# Design review: an antibody Fv against a halobacterial cold shock protein

The starting design was an antibody Fv that sat across the exposed aromatic strands of a cold shock protein from Halobacteria and gripped a neighbouring loop. All structures and binding outcomes here were predicted by computer from a model's assessment of the interface, and none was measured.

Target: MAKGTVDFFNDTGGYGFIETEDADDDVFFHMEDIGGPDLEEGQELEFEIEQAPKGPRATNVERL

Starting design: VH: EVQLVESGGGLVQPGGSLRLSCAASGFTFYDYEMDWVRQAPGKGLEWVADVYDKENLSIYNQRFKGRFTLSVDRSKNTLYLQMNSLRAEDTAVYYCAREYEDDGRFEYWGQGTLVTVSS VL: DIQMTQSPSSLSASVGDRVTITCKASQDIDSKLAWYQQKPGKAPKLLIYSASTLQTGVPSRFSGSGSGTDFTLTISSLQPEDFATYYCQQLGSWIMTFGQGTKVEIK

Numbering is sequential along each chain. Binder residues are marked VH or VL, and unmarked residues belong to the target.

In CDR-H2, VH L57 and VH I59 lay against Y15 and F28, VH S58 paired its backbone with G13, and VH E55 reached H30 and R57. In CDR-L3, VL W94 lodged between F17, F28 and the loop carrying K54, while VL I95 rested on F17. Three acids, VH E33, VH D50 and VH E99, formed salt bridges with K54. Each trial mutated the best design so far, called the incumbent.

## Trial 1: VH D103Y + VL K32I + VL L91D

VH D103Y + VL K32I + VL L91D ranked worse than the starting design. The variant could not be placed reliably, so any explanation is tentative. Isoleucine cannot make the side-chain hydrogen bond from VL K32 to the P53 backbone, whereas the other two positions had only grazed the target.

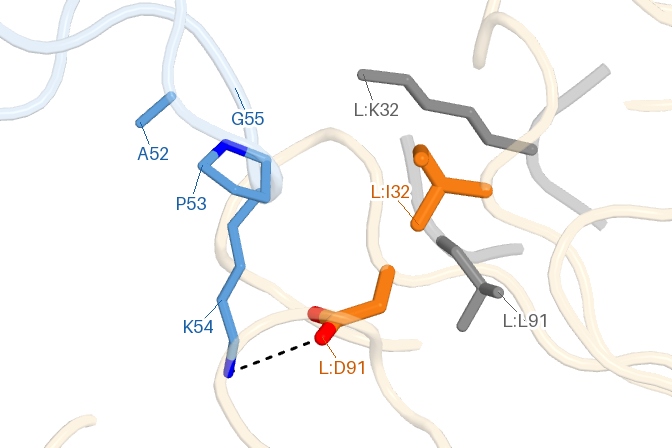
VL L91D and VL K32I beside target A52, P53, K54 and G55, with old side chains gray, new ones orange and target residues blue. Only one of the repeated predictions is pictured each time, with dashes for its possible hydrogen bonds; a bond that most other predictions lack is treated as absent in the text.

## Trial 2: VH S58V + VH I59K

VH S58V + VH I59K was predicted to be harmful, and no dependable structure emerged. VH I59 had covered Y15 and F28, where a charged lysine probably fitted poorly. The bond from VH S58 to G13 used the backbone, so valine could in principle have kept it.

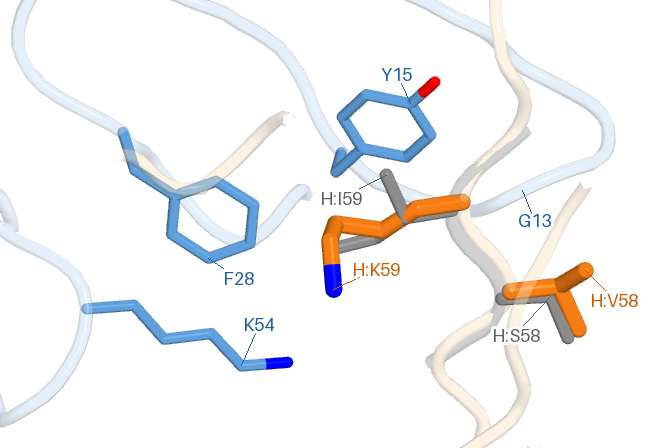
VH I59K and VH S58V with target G13, Y15, F28 and K54.

## Trial 3: VH N56G + VH S58T + VL M96A

VH N56G + VH S58T + VL M96A gave a poorer predicted binder, with an uncertain position on the target. Glycine removed the side chain that had hydrogen-bonded to E32 and may have loosened CDR-H2. VL M96 had hardly met the target, though it might have supported CDR-L3.

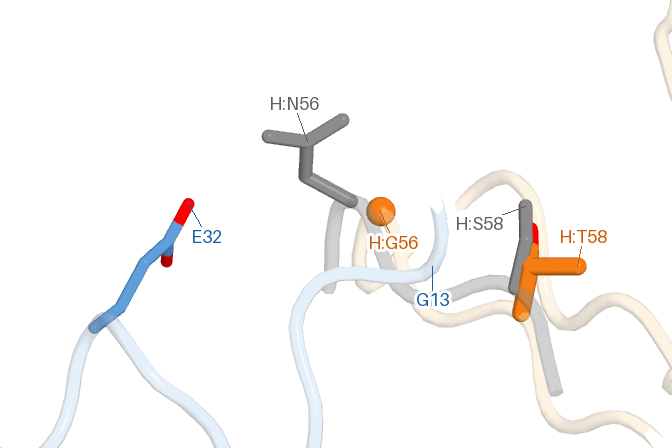
VH N56G and VH S58T near target G13 and E32.

## Trial 4: VH E33W + VH S58L + VL S93W

VH E33W + VH S58L + VL S93W ranked better and became the incumbent. In CDR-H1, VH W33 exchanged a salt bridge for packing against K54, whose long, positively charged side chain can suit an aromatic face. VH L58 kept the backbone bond to G13 and added packing there. VL W93 reached D25 and P56, where serine had offered little. The added surface plausibly outweighed the losses, which included the VH N56 bond to E32, but no single mutation could be credited.

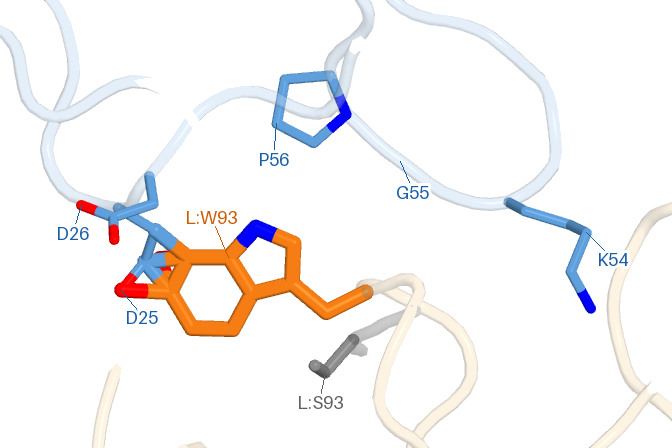
VL S93W among target D25, D26, K54, G55 and P56.

## Trial 5: VH D102R + VL G92P

VH D102R + VL G92P ranked far worse than the new incumbent. Both positions made only glancing contact before and after, so direct interactions explain little. Proline may have strained CDR-L3, since nearby VL W94 shifted its packing from P56 to A52.

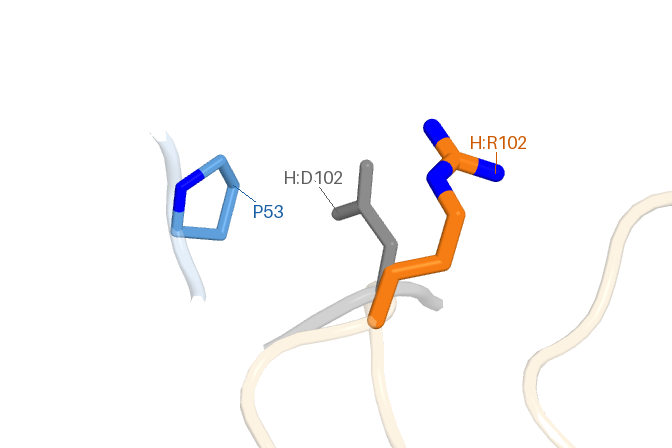
VH D102R beside target P53.

## Trial 6: VH L58P + VL W93Y + VL W94F

VH L58P + VL W93Y + VL W94F was predicted to be very harmful, and the complex could not be modelled with confidence. Proline lacks a backbone NH and may have disrupted the pairing with G13. Phenylalanine is smaller than VL W94 and has no ring nitrogen to donate a hydrogen bond to the P56 backbone.

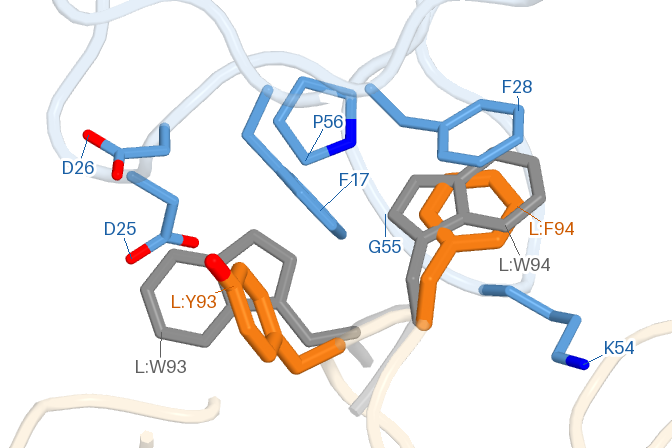
VL W94F and VL W93Y with target F17, D25, D26, F28 and K54 through P56.

## Trial 7: VH I59T + VL G92D

VH I59T + VL G92D produced a much poorer predicted binder, without a trustworthy placement. Threonine would offer Y15 and F28 a smaller, more polar surface. Aspartate may have crowded the spot where VL G92 skimmed the K54 loop.

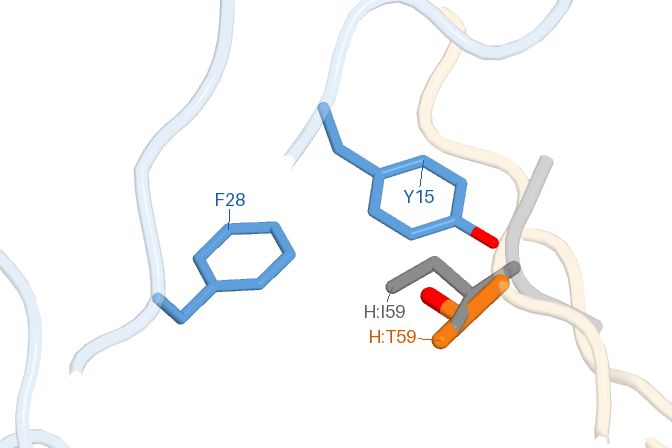
VH I59T against target Y15 and F28.

## Trial 8: VH L58R + VH G104S + VL Q27S

VH L58R + VH G104S + VL Q27S was predicted to be helpful, and all three mutations were carried forward. VH R58 retained the G13 backbone pairing and added a hydrogen bond to the T12 backbone. In CDR-L1, VL S27 still bonded to D25, while VH S104 remained peripheral. Meanwhile VL W93 gained packing on F17 and D26 and a bond to the D26 backbone, perhaps because the shorter VL S27 left it room.

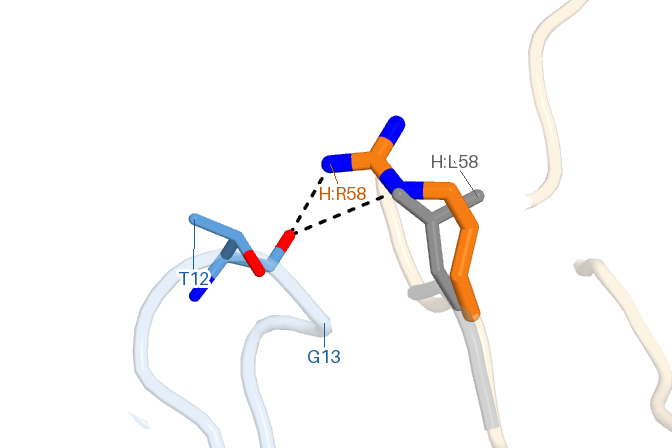
VH L58R next to target T12 and G13.

## Trial 9: VH W33E + VL W93S

VH W33E + VL W93S, which restored two starting residues, ranked far worse. VH E33 regained its salt bridge and VL S93 made a backbone bond with K54, but the VL W93 contacts with F17, D25, D26 and P56 disappeared. This supported the two tryptophans as a pair without separating their contributions.

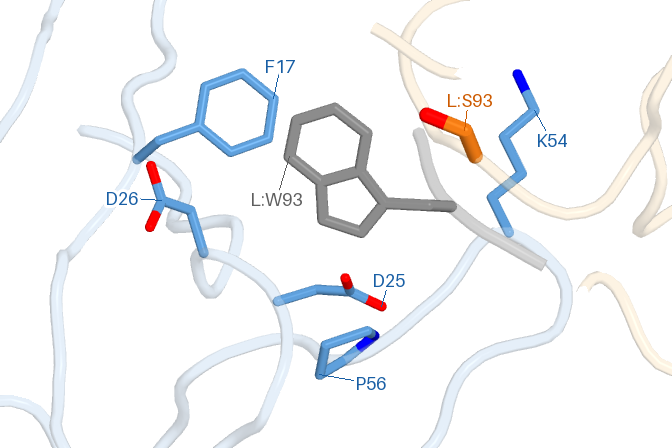
VL W93S with target F17, D25, D26, K54 and P56.

## Trial 10: VH E55I + VH L57I + VH I59H

VH E55I + VH L57I + VH I59H was a far poorer predicted binder, and its binding geometry remained unresolved. VH I55 could not form the salt bridge to R57. The other two mutations altered the shape and polarity of the CDR-H2 surface over G14, Y15, F28 and H30, possibly spoiling the fit.

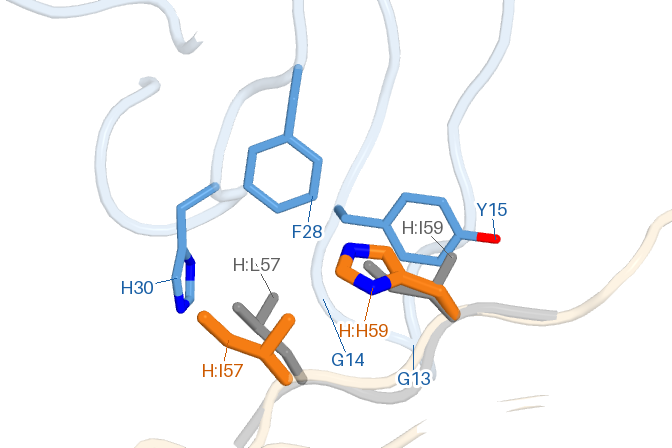
VH L57I and VH I59H, laid onto the earlier design's pose, with target G13, G14, Y15, F28 and H30.

## Trial 11: VH D102S + VH D103G

VH D102S + VH D103G was predicted to be harmless but no improvement, so the incumbent stayed. Both CDR-H3 aspartates had merely brushed P53, and their replacements were similarly marginal. Their charges appeared dispensable, and a few contacts lost elsewhere, including the VH R58 bond to T12, carried no evident cost.

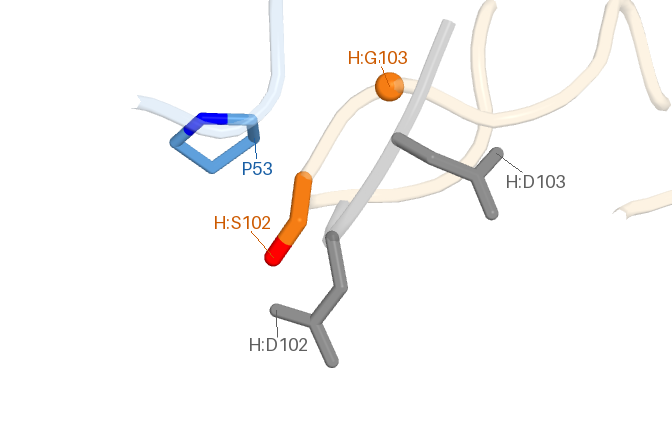
VH D102S and VH D103G near target P53.

## Trial 12: VH S104N + VL I95L

VH S104N + VL I95L gave a better predicted binder, which took over as the incumbent. In CDR-H3, VH N104 packed against K54, which the shorter serine had scarcely reached. VL L95 rested on F17 as isoleucine had. Closer enclosure of K54 is a plausible cause, although a better leucine fit cannot be excluded.

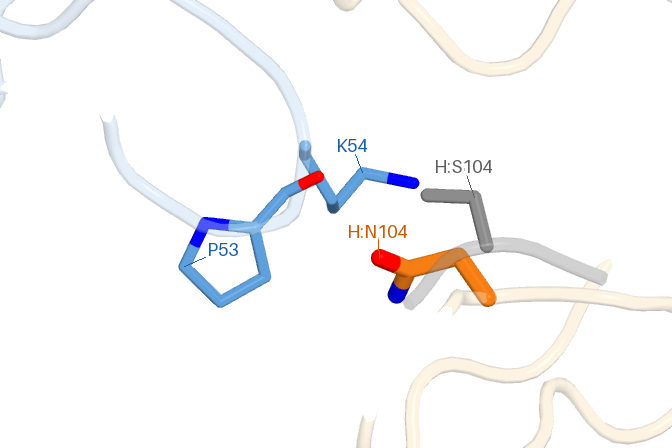
VH S104N beside target P53 and K54.

## Trial 13: VH L57Y + VH I59M + VL W94F

With VH L57Y + VH I59M + VL W94F, the design ranked far worse. VL F94 kept only F17 from the tryptophan's broad network. VH Y57 reached toward E32 and D33, the Fv shifted, and backbone hydrogen bonds from VH to G13, Y15 and H30 were lost. The tyrosine's new bonds to D33 and R57 apparently could not compensate.

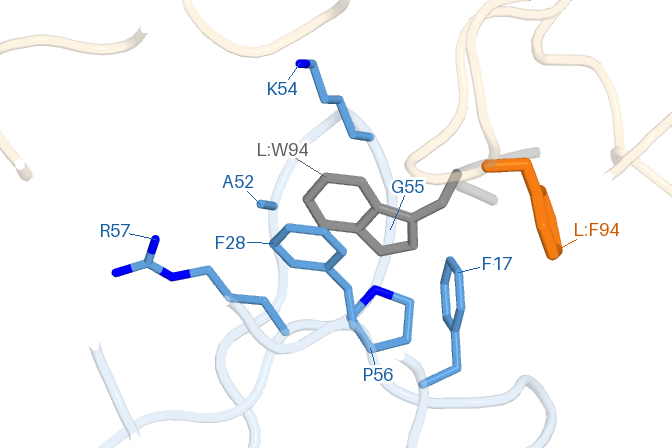
VL W94F among target F17, F28, A52 and K54 through R57.

## Trial 14: VH E55T + VL L91Q

VH E55T + VL L91Q was predicted to be harmful. The short, neutral threonine lost the R57 salt bridge and nearly all contact with H30, which likely contributed. VL Q91 stayed at the fringe. VL K32 also lost its bond to P53, and new VH D102 contacts with P53 and K54 did not rescue the variant.

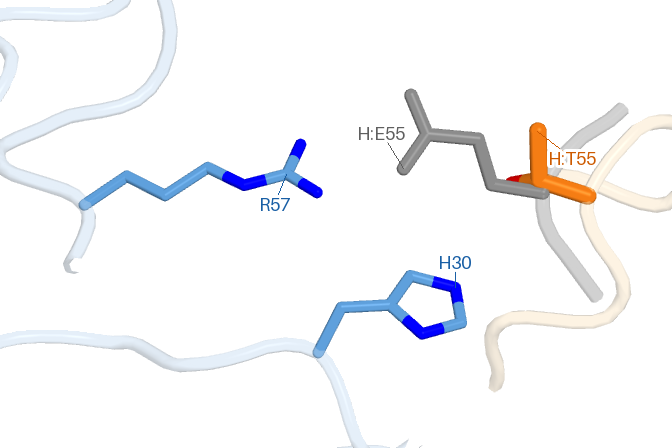
VH E55T with target H30 and R57.

## Trial 15: VH N56L + VL L91P + VL G92P

VH N56L + VL L91P + VL G92P yielded a much poorer predicted binder. None of these positions had substantial target contact, suggesting an indirect effect. Consecutive prolines may have reshaped CDR-L3: VL W93 gained a bond to D25 but lost F17 and its bond to D26.

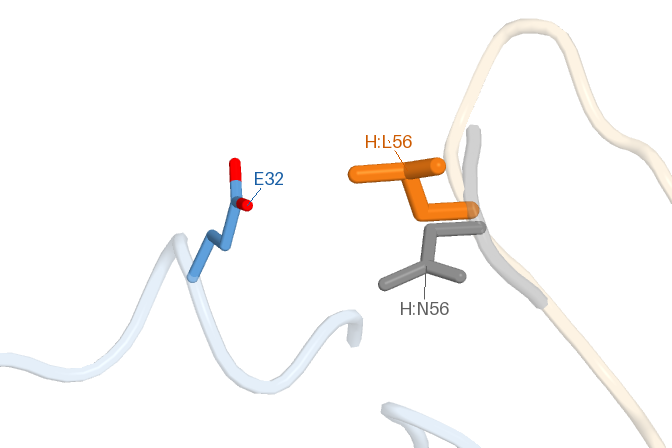
VH N56L near target E32.

## Trial 16: VH D50S + VH E55L + VL S27R

VH D50S + VH E55L + VL S27R ranked far worse. Removing the two acids eliminated salt bridges to K54 and R57, and VH N104 no longer packed against K54. VH L55 preserved the backbone bond to H30 and VL R27 formed a salt bridge with D25, but these seemed inadequate replacements.

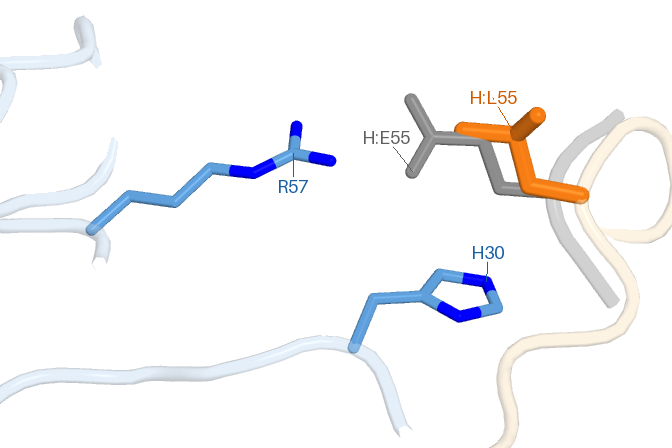
VH E55L beside target H30 and R57.

## Trial 17: VH I59V + VL L91I + VL W93Y

VH I59V + VL L91I + VL W93Y ranked level with the incumbent and was not adopted. Valine kept Y15 but lost F28, and VL I91 remained marginal. VL Y93 gave up F17, yet preserved the contacts with D25, D26 and P56 and added a backbone bond with K54. Tyrosine thus appeared able to do much of the tryptophan's work.

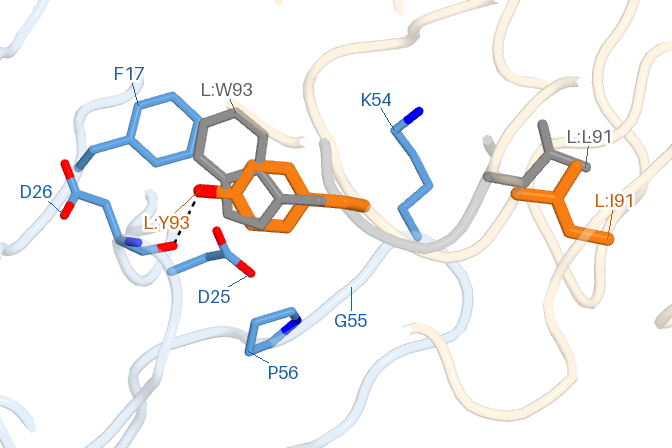
VL W93Y and VL L91I with target F17, D25, D26 and K54 through P56.

## The final design and what the target favors

The best design came from trial 12 and ranked far better than the start, with a confidently predicted interface. It carried VH E33W + VH S58R + VH G104N + VL Q27S + VL S93W + VL I95L.

Final design: VH: EVQLVESGGGLVQPGGSLRLSCAASGFTFYDYWMDWVRQAPGKGLEWVADVYDKENLRIYNQRFKGRFTLSVDRSKNTLYLQMNSLRAEDTAVYYCAREYEDDNRFEYWGQGTLVTVSS VL: DIQMTQSPSSLSASVGDRVTITCKASSDIDSKLAWYQQKPGKAPKLLIYSASTLQTGVPSRFSGSGSGTDFTLTISSLQPEDFATYYCQQLGWWLMTFGQGTKVEIK

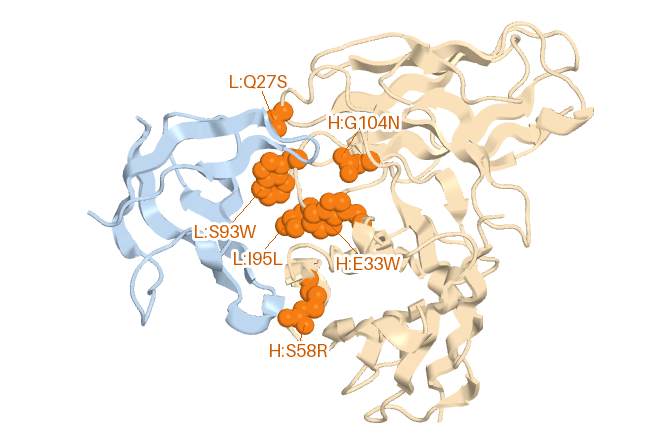
The final complex, with the target pale blue, the binder pale orange and side chains that differ from the start as orange spheres.

The predictions favored surrounding K54 with both charge and packing: acids at VH 50 and VH 99, tryptophan at VH 33 and asparagine at VH 104. They also favored glutamate at VH 55, facing H30 and R57. Every variant replacing it ranked worse, although, as in all these trials, other mutations came with it.

On the aromatic face, the preferred partners were leucine at VH 57 and VL 95, isoleucine or valine at VH 59, and tryptophan at VL 94 spanning F17, F28 and the K54 loop. VL 93 did best with a large aromatic able to hydrogen-bond, either tryptophan or tyrosine. VH 58 accepted quite different side chains while its backbone paired with G13, and the aspartates at VH 102 and VH 103 could give way to small neutral residues.

The predictions argued against prolines at VH 58, VL 91 or VL 92, polar or charged residues at VH 59, phenylalanine at VL 94, and giving up the acids at VH 50 and VH 55.